# Designing a Helical Binder for the Sulfur Carrier Subunit of Molybdopterin Synthase

## The site and its chemistry

This target asks a binder to satisfy opposing demands within a small area. Exposed aromatic and aliphatic side chains call for greasy partners, yet positive and negative charges stand right beside them, and a glycine-rich tail borders the site. A side chain that suits one neighbor may offend the next.

The target is the sulfur carrier subunit of molybdopterin synthase, from the TACK group of archaea, a small protein that carries sulfur for molybdenum cofactor synthesis. Every structure and every verdict below comes from computation; none has been checked by a binding measurement.

Target sequence: MKVEVRAFATLSNLVGGGFLEVELPEGSTVGDLLADLARRLGRPFREAVMEEDGHLSKYVKVFVSGRDIDFLSGLDTTLKDGDEVALLPLAGGG

Starting design, a minibinder: SKERRRRIEKFLKDLQEIADAYPNKEVEALLKQLEKLYEKLDDDYSRTVLKALIELGKVTGNANDVVELARWFVRVGKKELAQQ

The predicted pose of the binder on its target:
């Protein structure tokens, strides 16, 4: 399956100018996508987007087809063909 | 309903605040498209869009970043509506 990944503002430099198409196995999750991106883009992406324990950074927001994954299943949210994933920076925890 | 009408009015006021903070013809055009999508999509979707645009505005001093996010939300919102 194919998903589109777009990163905004300060995160766009980590994702090759802000836009990528990614092929994933059917049934892949947001977490699987982020792991795939970390392998492709390297440590700077992983450190900006993920905590050392594998959880999403509190300074990054993830949307799938316009919906915040915090209101879905978080990193366990299942992706489908044609989903559009957005990565947004946040100002902070507050 | 009257409750829905009040939510639309609040949404429009919040959109105007974003437009005033980022005076840009492209931002204004995209916000008008979001307004039309808001009338057809649920309130939770619309609040998520506004929150994301406001939060990005706090992080960036670049109007183009807000434009790109608004453009993305318009595109995905149209896809969402087409599936209803």
């Amino acid at each position: 399956m194919k998903v589109e990944v777009r990163a905004f503002a300060t995160l766009s430099n980590l994702v090759g100018g802000g836009f990528l198409e990614v092929e994933l196995p059917e049934g892949s999750t947001v977490g699987d996508l982020l792991a795939d991106l970390a392998r492709r883009l390297g440590r700077p992406f992983r450190e900006a987007v993920m905590e050392e324990d594998g959880h999403l950074s509190k300074y990054v927001k993830v949307f799938v087809s316009g919906r915040d994954i915090d209101f879905l299943s978080g990193l366990d949210t299942t992706l489908k063909d044609g989903d559009e994933v957005a990565l947004l920076p946040l100002a902070g925890g507050g | 309903s009257k409750e829905r009408r009040r939510r639309i009015e609040k949404f429009l006021k919040d959109l105007q605040e974003i437009a005033d903070a980022y005076p840009n013809k492209e931002v204004e055009a995209l916000l008008k498209q979001l307004e039309k999508l808001y009338e057809k999509l649920d309130d939770d979707y619309s609040r998520t869009v506004l929150k994301a645009l406001i939060e990005l505005g706090k992080v960036t001093g670049n109007a183009n970043d807000v434009v790109e996010l608004a453009r993305w939300f318009v595109r995905v919102g149209k896809k969402e509506l087409a599936q209803q």

On the target, F8, F63, L88, P89 and L90 supply most of the greasy surface. R6 and E84 lie among them, while R67 and D68 belong to a loop with G66 and F71. The binder faces all this with helices 3 and 4. In the starting model, binder W72 spans the middle, touching R6, F8, F63, G66, E84 and A86.

## Helices 3 and 4 over F8, L88 and G66

Trial 1 makes the mutation V49I in helix 3. It is expected to make little difference, so the starting design remains the best design so far. V49 has no lasting contact with the target, and I49 only grazes F63 and G66. The extra carbon probably adds too little contact to matter.

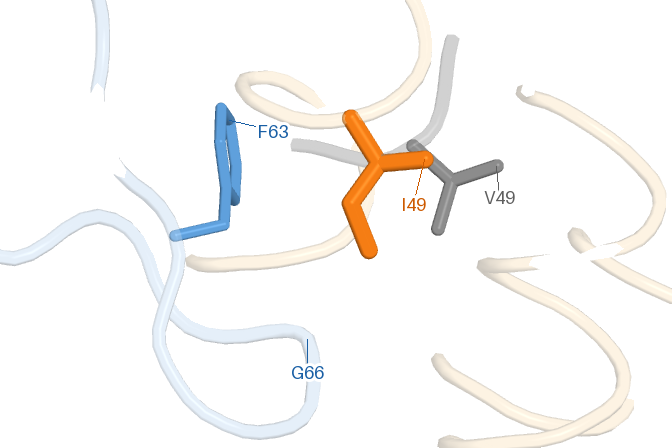
V49I in helix 3 of the binder, with the old side chain in gray, the new one in orange, and target residues F63 and G66 in blue. The close-ups each come from a single predicted structure, whose polar contacts are dashed; a bond that most other predictions lack is treated as absent in the text.

Trial 2 makes the mutation L69K in helix 4. It is expected to hurt badly and is not kept. L69 rests against target F8 and L88; with K69, the model no longer places the binder reliably. A likely reason is that lysine brings a charge to a greasy spot.

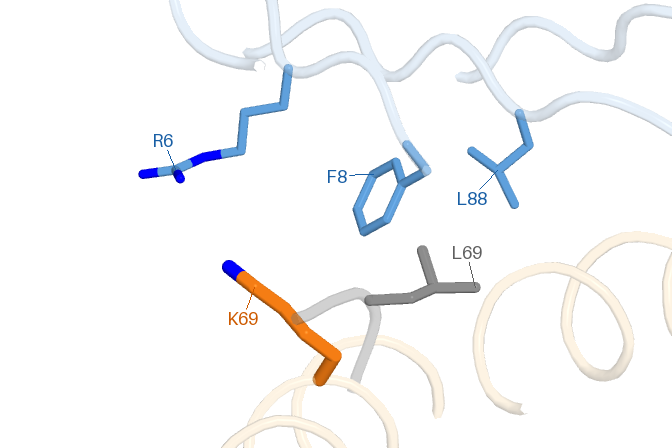
L69K in helix 4, shown with target residues R6, F8 and L88.

Trial 3 makes the mutation L56M in helix 3. The prediction is roughly a tie, and L56 stays. The leucine sits against target P89, whereas M56 reaches F8 and A9 instead. One greasy side chain replaces another, which may be why little changes.

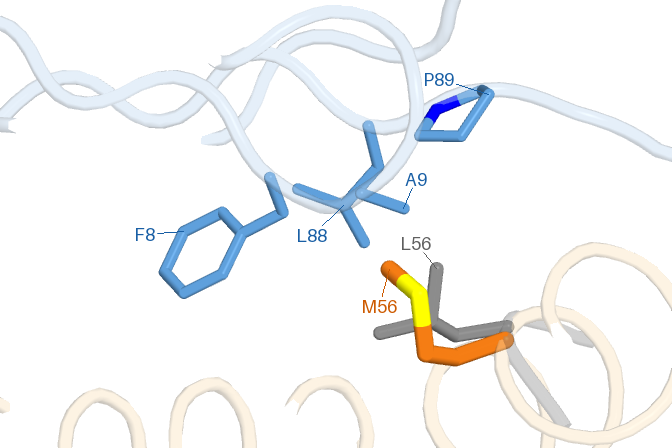
L56M in helix 3, shown with target residues F8, A9, L88 and P89.

Trial 4 combines D42E, in a loop, with L69N in helix 4. The pair is expected to hurt badly, and neither mutation is carried forward. D42 begins in a salt bridge with target R67, and L69 against F8 and L88. The model finds no dependable placement for the double mutant, so its new contacts can't be read. D42E keeps the negative charge, while L69N puts a polar group on greasy surface; that makes L69N the likelier culprit, though the trial doesn't separate them.

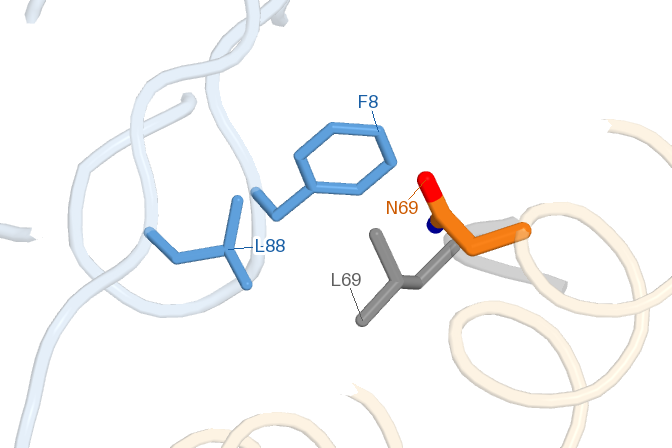
L69N laid onto the earlier design's pose, shown with target residues F8 and L88.

Trial 5 combines L69Q and V76I, both in helix 4. This pair, too, is expected to hurt badly, leaving the best design so far unchanged. V76 starts out against target S65 and E84, and L69 against F8 and L88, but the new model is too uncertain to show what replaces those contacts. Glutamine's polarity is a plausible cause, in line with the other polar replacements at 69. The part played by V76I remains unknown.

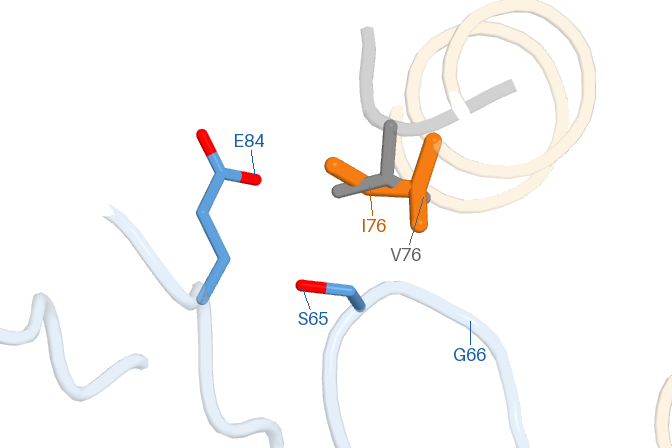
V76I in helix 4, shown with target residues S65, G66 and E84.

## The charged neighbors: R67, R6 and E84

Trial 6 makes the mutation E80Q in helix 4. It is expected to neither help nor hurt noticeably, and E80 is retained. The glutamate forms a salt bridge with target R67; the glutamine gives that up, but its side chain hydrogen-bonds to the backbone of S65. One polar contact may simply make up for the other.

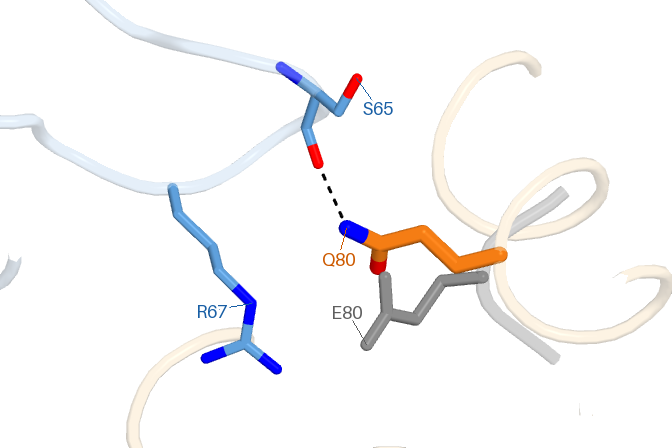
E80Q in helix 4, shown with target residues S65 and R67.

Trial 7 combines E68P and K79Y in helix 4. Together they are expected to hurt badly, and both are dropped. E68 pairs with target R6 and lies against F8; P68 keeps only the F8 contact. K79 loses its salt bridge with E84 and its hydrogen bond to the backbone of G82, and Y79 finds no lasting replacement. Proline also tends to disrupt helices, so it may do harm beyond the lost charge, but the two mutations can't be judged separately.

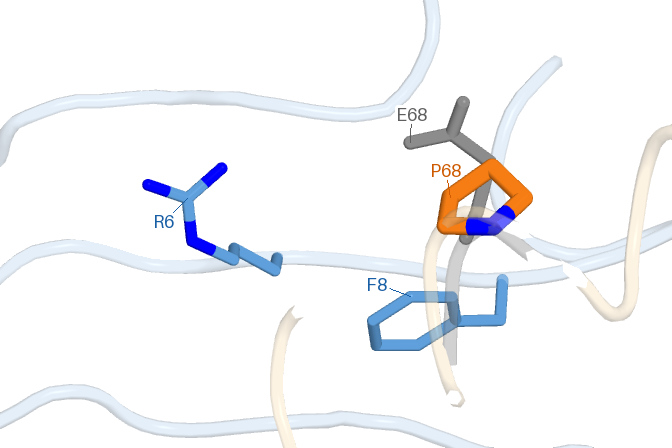
E68P in helix 4, shown with target residues R6 and F8.

Trial 8 makes the mutation Y45I in helix 3. The predicted change is negligible, and Y45 stays. The tyrosine lies against target G66, while I45 shifts to R67. Elsewhere D42 loses its salt bridge with R67, but W72 gains contact with V85 and T48 with F71. These gains and losses may roughly cancel.

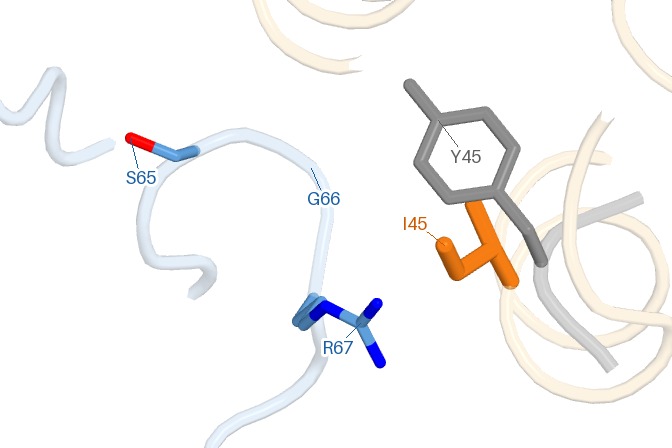
Y45I in helix 3, shown with target residues S65, G66 and R67.

## Around L90 and F8

Trial 9 makes the mutation E55R in helix 3. It is expected to help, and R55 becomes part of the best design so far. Both side chains touch target L90, but arginine also comes near K61, a like charge that should not favor binding. Elsewhere T48 gains a side-chain hydrogen bond to the backbone of D68, while V59 loses contact with P89 and L90. These mixed changes don't clearly explain the gain.

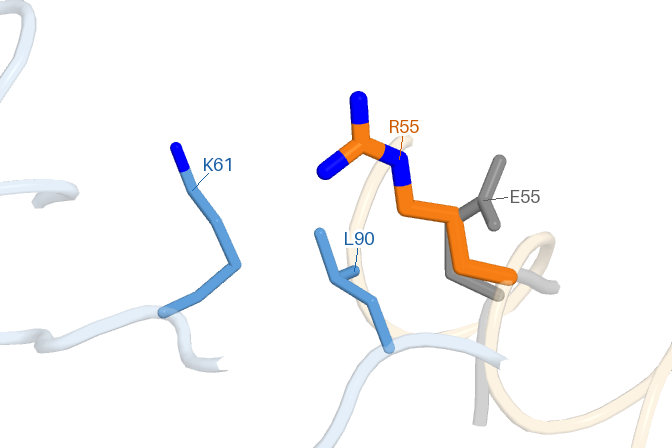
E55R in helix 3, shown with target residues K61 and L90.

Trial 10 makes the mutation E68K in helix 4. It is expected to hurt, so E68 stays alongside R55. Glutamate and lysine both rest against target F8, so that contact doesn't account for the loss. The reversed charge might, since R6, the salt-bridge partner of E68 in the starting model, is close to this position and would repel a lysine.

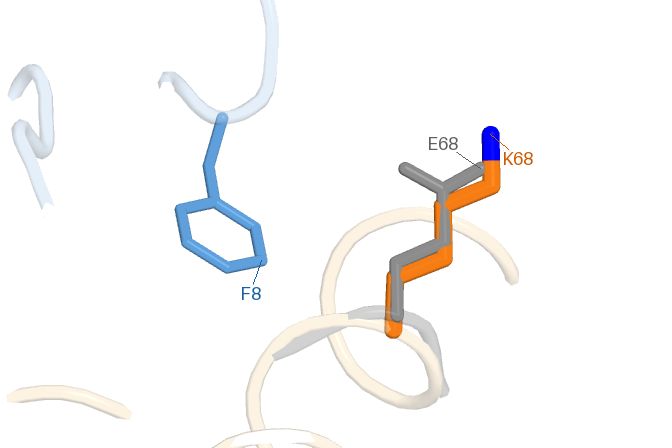
E68K in helix 4, shown with target residue F8.

## Position 48 and the loop from F63 to F71

Trial 11 combines T48D in helix 3 with E80Q in helix 4. The combination is expected to hurt, and neither mutation is adopted. T48 touches target F63, G66, R67 and D68 and hydrogen-bonds to the backbone of D68. D48 keeps that hydrogen bond and gains a salt bridge with R67, but leaves F63. Q80 again trades R67 for the backbone of S65. Since E80Q alone was neutral in the earlier design, suspicion falls on T48D, perhaps because it sets a negative charge beside D68.

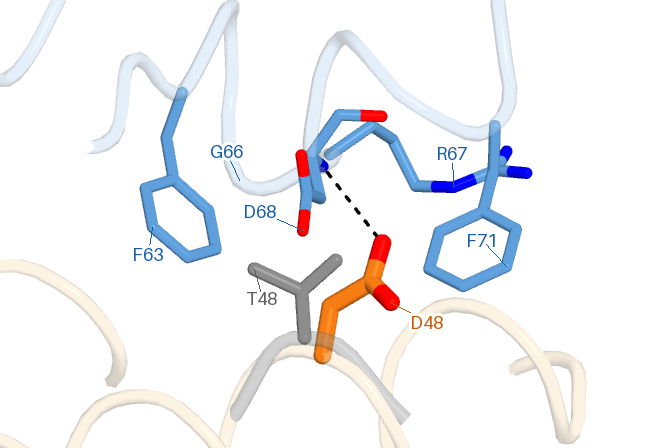
T48D in helix 3, shown with target residues F63, G66, R67, D68 and F71.

Trial 12 combines T48I and L56F, both in helix 3. The pair is expected to help greatly, and both mutations join R55 in the best design so far. I48 gives up the hydrogen bond to D68 and settles against target F63 and F71. F56 moves from L88 to F8, A9 and P89. E68 also regains its salt bridge with R6, although D42 loses its own with R67. More greasy contact is a reasonable explanation, but the gain belongs to the pair.

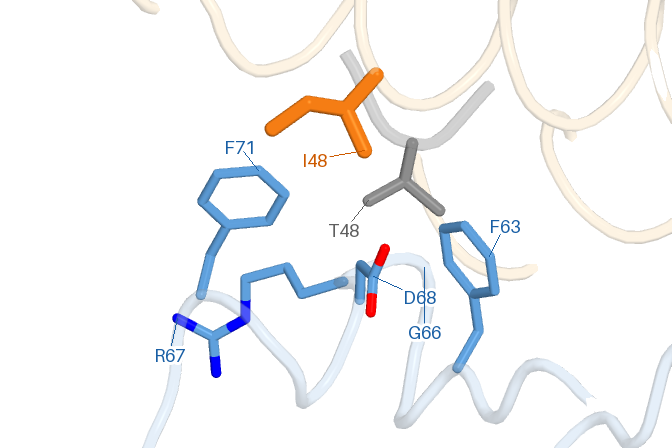
T48I in helix 3, shown with target residues F63, G66, R67, D68 and F71.

Trial 13 makes the mutation I48R in helix 3. It is expected to hurt badly, and I48 is kept. Arginine still touches target F71 but loses F63, and E80 lets go of S65 and K80. A charged side chain is probably a poor substitute for isoleucine between two phenylalanines.

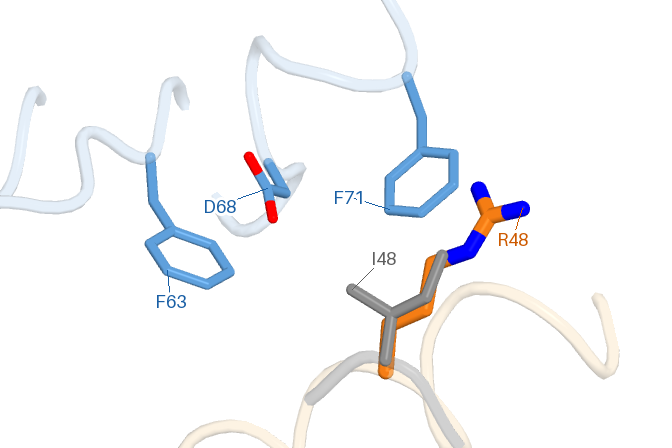
I48R in helix 3, shown with target residues F63, D68 and F71.

## Helix 4 from F63 to E84

Trial 14 combines F73Y and V76H in helix 4. The outlook is much worse binding, and both original residues remain. F73 lies against target F63 and G66, V76 against S65 and E84. The changed design has no trustworthy predicted placement. Both mutations add polarity where the original side chains are greasy, a possible cause, but their effects can't be divided.

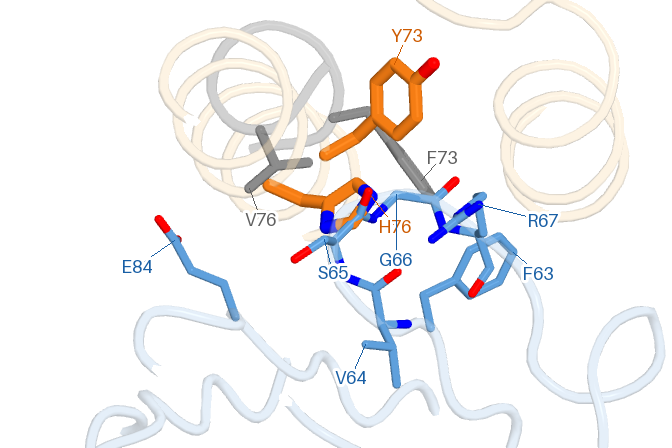
V76H and F73Y laid onto the earlier design's pose, shown with target residues F63, V64, S65, G66, R67 and E84.

Trial 15 makes the mutation R75D in helix 4. It is expected to leave binding about where it was, and R75 stays. The arginine forms a salt bridge with target E84 but also sits near the like charge of R6; D75 has no lasting contact. Losing a favorable and an unfavorable interaction together may explain the balance.

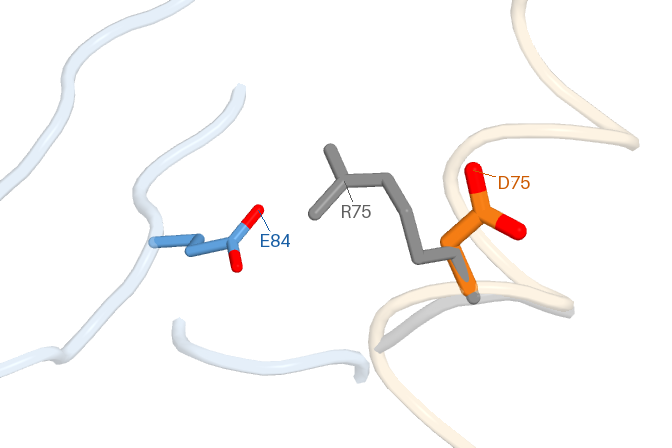
R75D in helix 4, shown with target residue E84.

Trial 16 combines T60S in helix 3 with E80Q in helix 4. Little change is expected, and neither mutation is taken up. T60 only brushes target A9, and S60 loses even that. Q80 keeps contact with S65 while losing the salt bridge with K80 and the nearby like charge of D83. Again, opposing charge effects may offset each other.

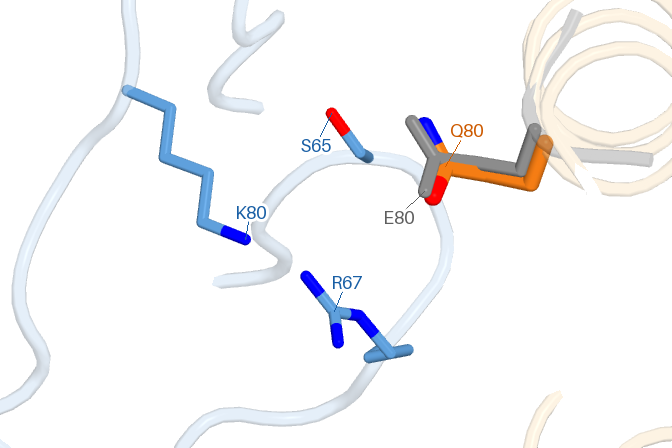
E80Q in helix 4, shown with target residues S65, R67 and K80.

## From the G66 loop to the L90 tail

Trial 17 combines Y45H and V59M in helix 3. The pair is expected to hurt badly and is rejected. H45 gains a side-chain hydrogen bond to the backbone of target G66, yet M59 leaves L90 and A91 for P89, and E68 loses its salt bridge with R6. The longer methionine may fit less well than valine, though the trial can't assign the damage to either mutation.

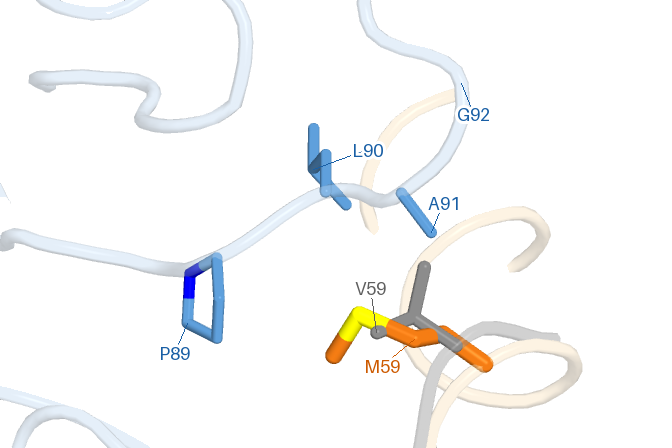
V59M in helix 3, shown with target residues P89, L90, A91 and G92.

Trial 18 combines E68D and E80D in helix 4. A large loss is predicted, and both glutamates stay. D68 still touches target F8 but no longer pairs with R6. D80 exchanges K80 and S65 for a salt bridge with R67. The charge is unchanged at both positions, so the shorter reach of aspartate is a likely factor, especially at 68.

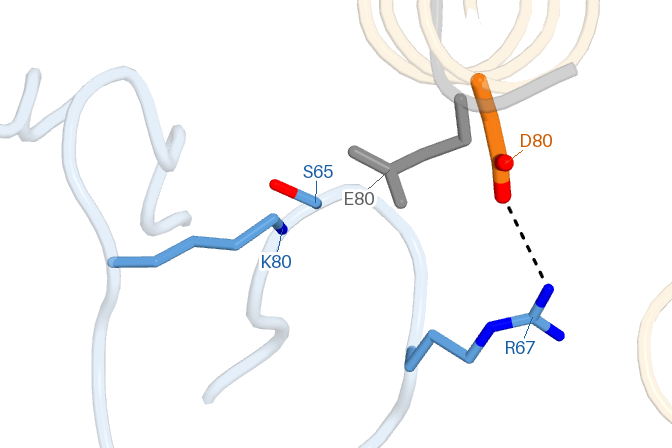
E80D in helix 4, shown with target residues S65, R67 and K80.

Trial 19 combines V49I in helix 3 with V76L in helix 4. Binding is expected to suffer badly, and neither mutation is kept. L76 still touches target S65 but trades E84 for G66, while K79 loses both E84 and the backbone of G82. I48 also leaves F63. V49I was neutral in the starting design, so the bulkier L76 is the likelier cause, but not a proven one.

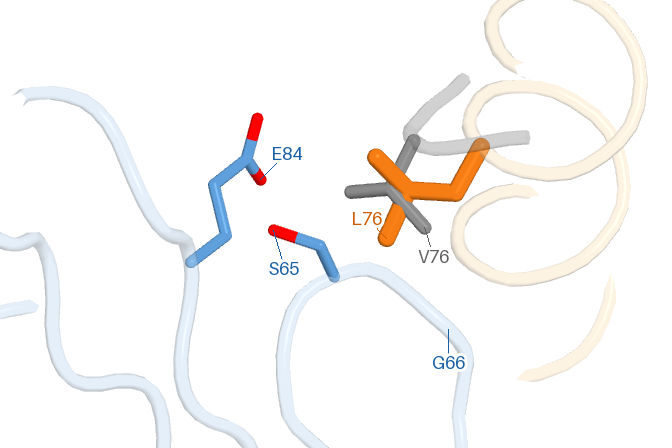
V76L in helix 4, shown with target residues S65, G66 and E84.

## The final design

The best design overall is the one carrying E55R, T48I and L56F. It is predicted to bind far better than the starting design, and the model places its interface with confidence.

Final design: SKERRRRIEKFLKDLQEIADAYPNKEVEALLKQLEKLYEKLDDDYSRIVLKALIRFGKVTGNANDVVELARWFVRVGKKELAQQ

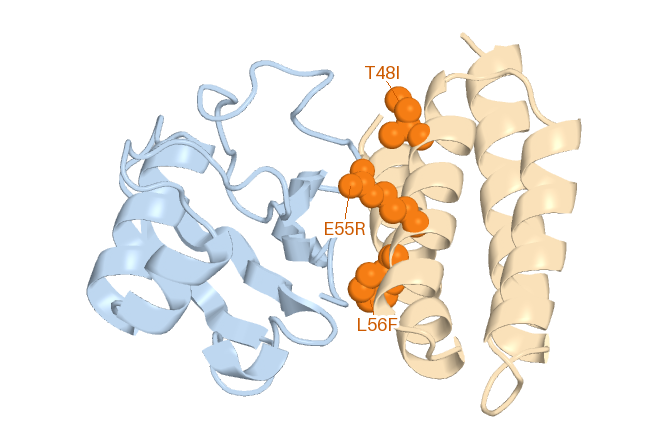
The whole final complex, with the target in pale blue, the binder in pale orange, and the side chains that differ from the start as orange spheres.

## What this target wants from a binder

The predictions favor a greasy core flanked by well-chosen charges. Position 69 wants leucine against F8 and L88: lysine alone is expected to hurt badly, and asparagine and glutamine appear only in losing pairs. Position 48 favors isoleucine against F63 and F71, with arginine a poor choice and aspartate a suspect one. Phenylalanine at 56 belongs to the same successful pair as I48, so its own share is unknown; methionine in place of the original leucine was neutral.

W72 and F73 cover the center in the final model. W72 was never varied, and F73 only alongside V76, so their importance rests mainly on contacts. Valine is the prudent choice at 76 and 59, since every replacement tried there came in a losing combination.

Among the charged positions, 68 most clearly favors glutamate, which can reach R6 while resting against F8. Lysine is expected to hurt, and proline and aspartate occur in losing pairs. Arginine at 55 is expected to help, for reasons the contacts leave open. K79 is worth keeping for E84 and the backbone of G82, though it was tested only together with E68P.

Other positions leave more room. Glutamine at 80 looks acceptable, as does aspartate at 75, and isoleucine was neutral at 49 and 45 in the starting design. What to avoid is polarity or charge against F8, L88 and F63, and a salt bridge bought by giving up greasy contact.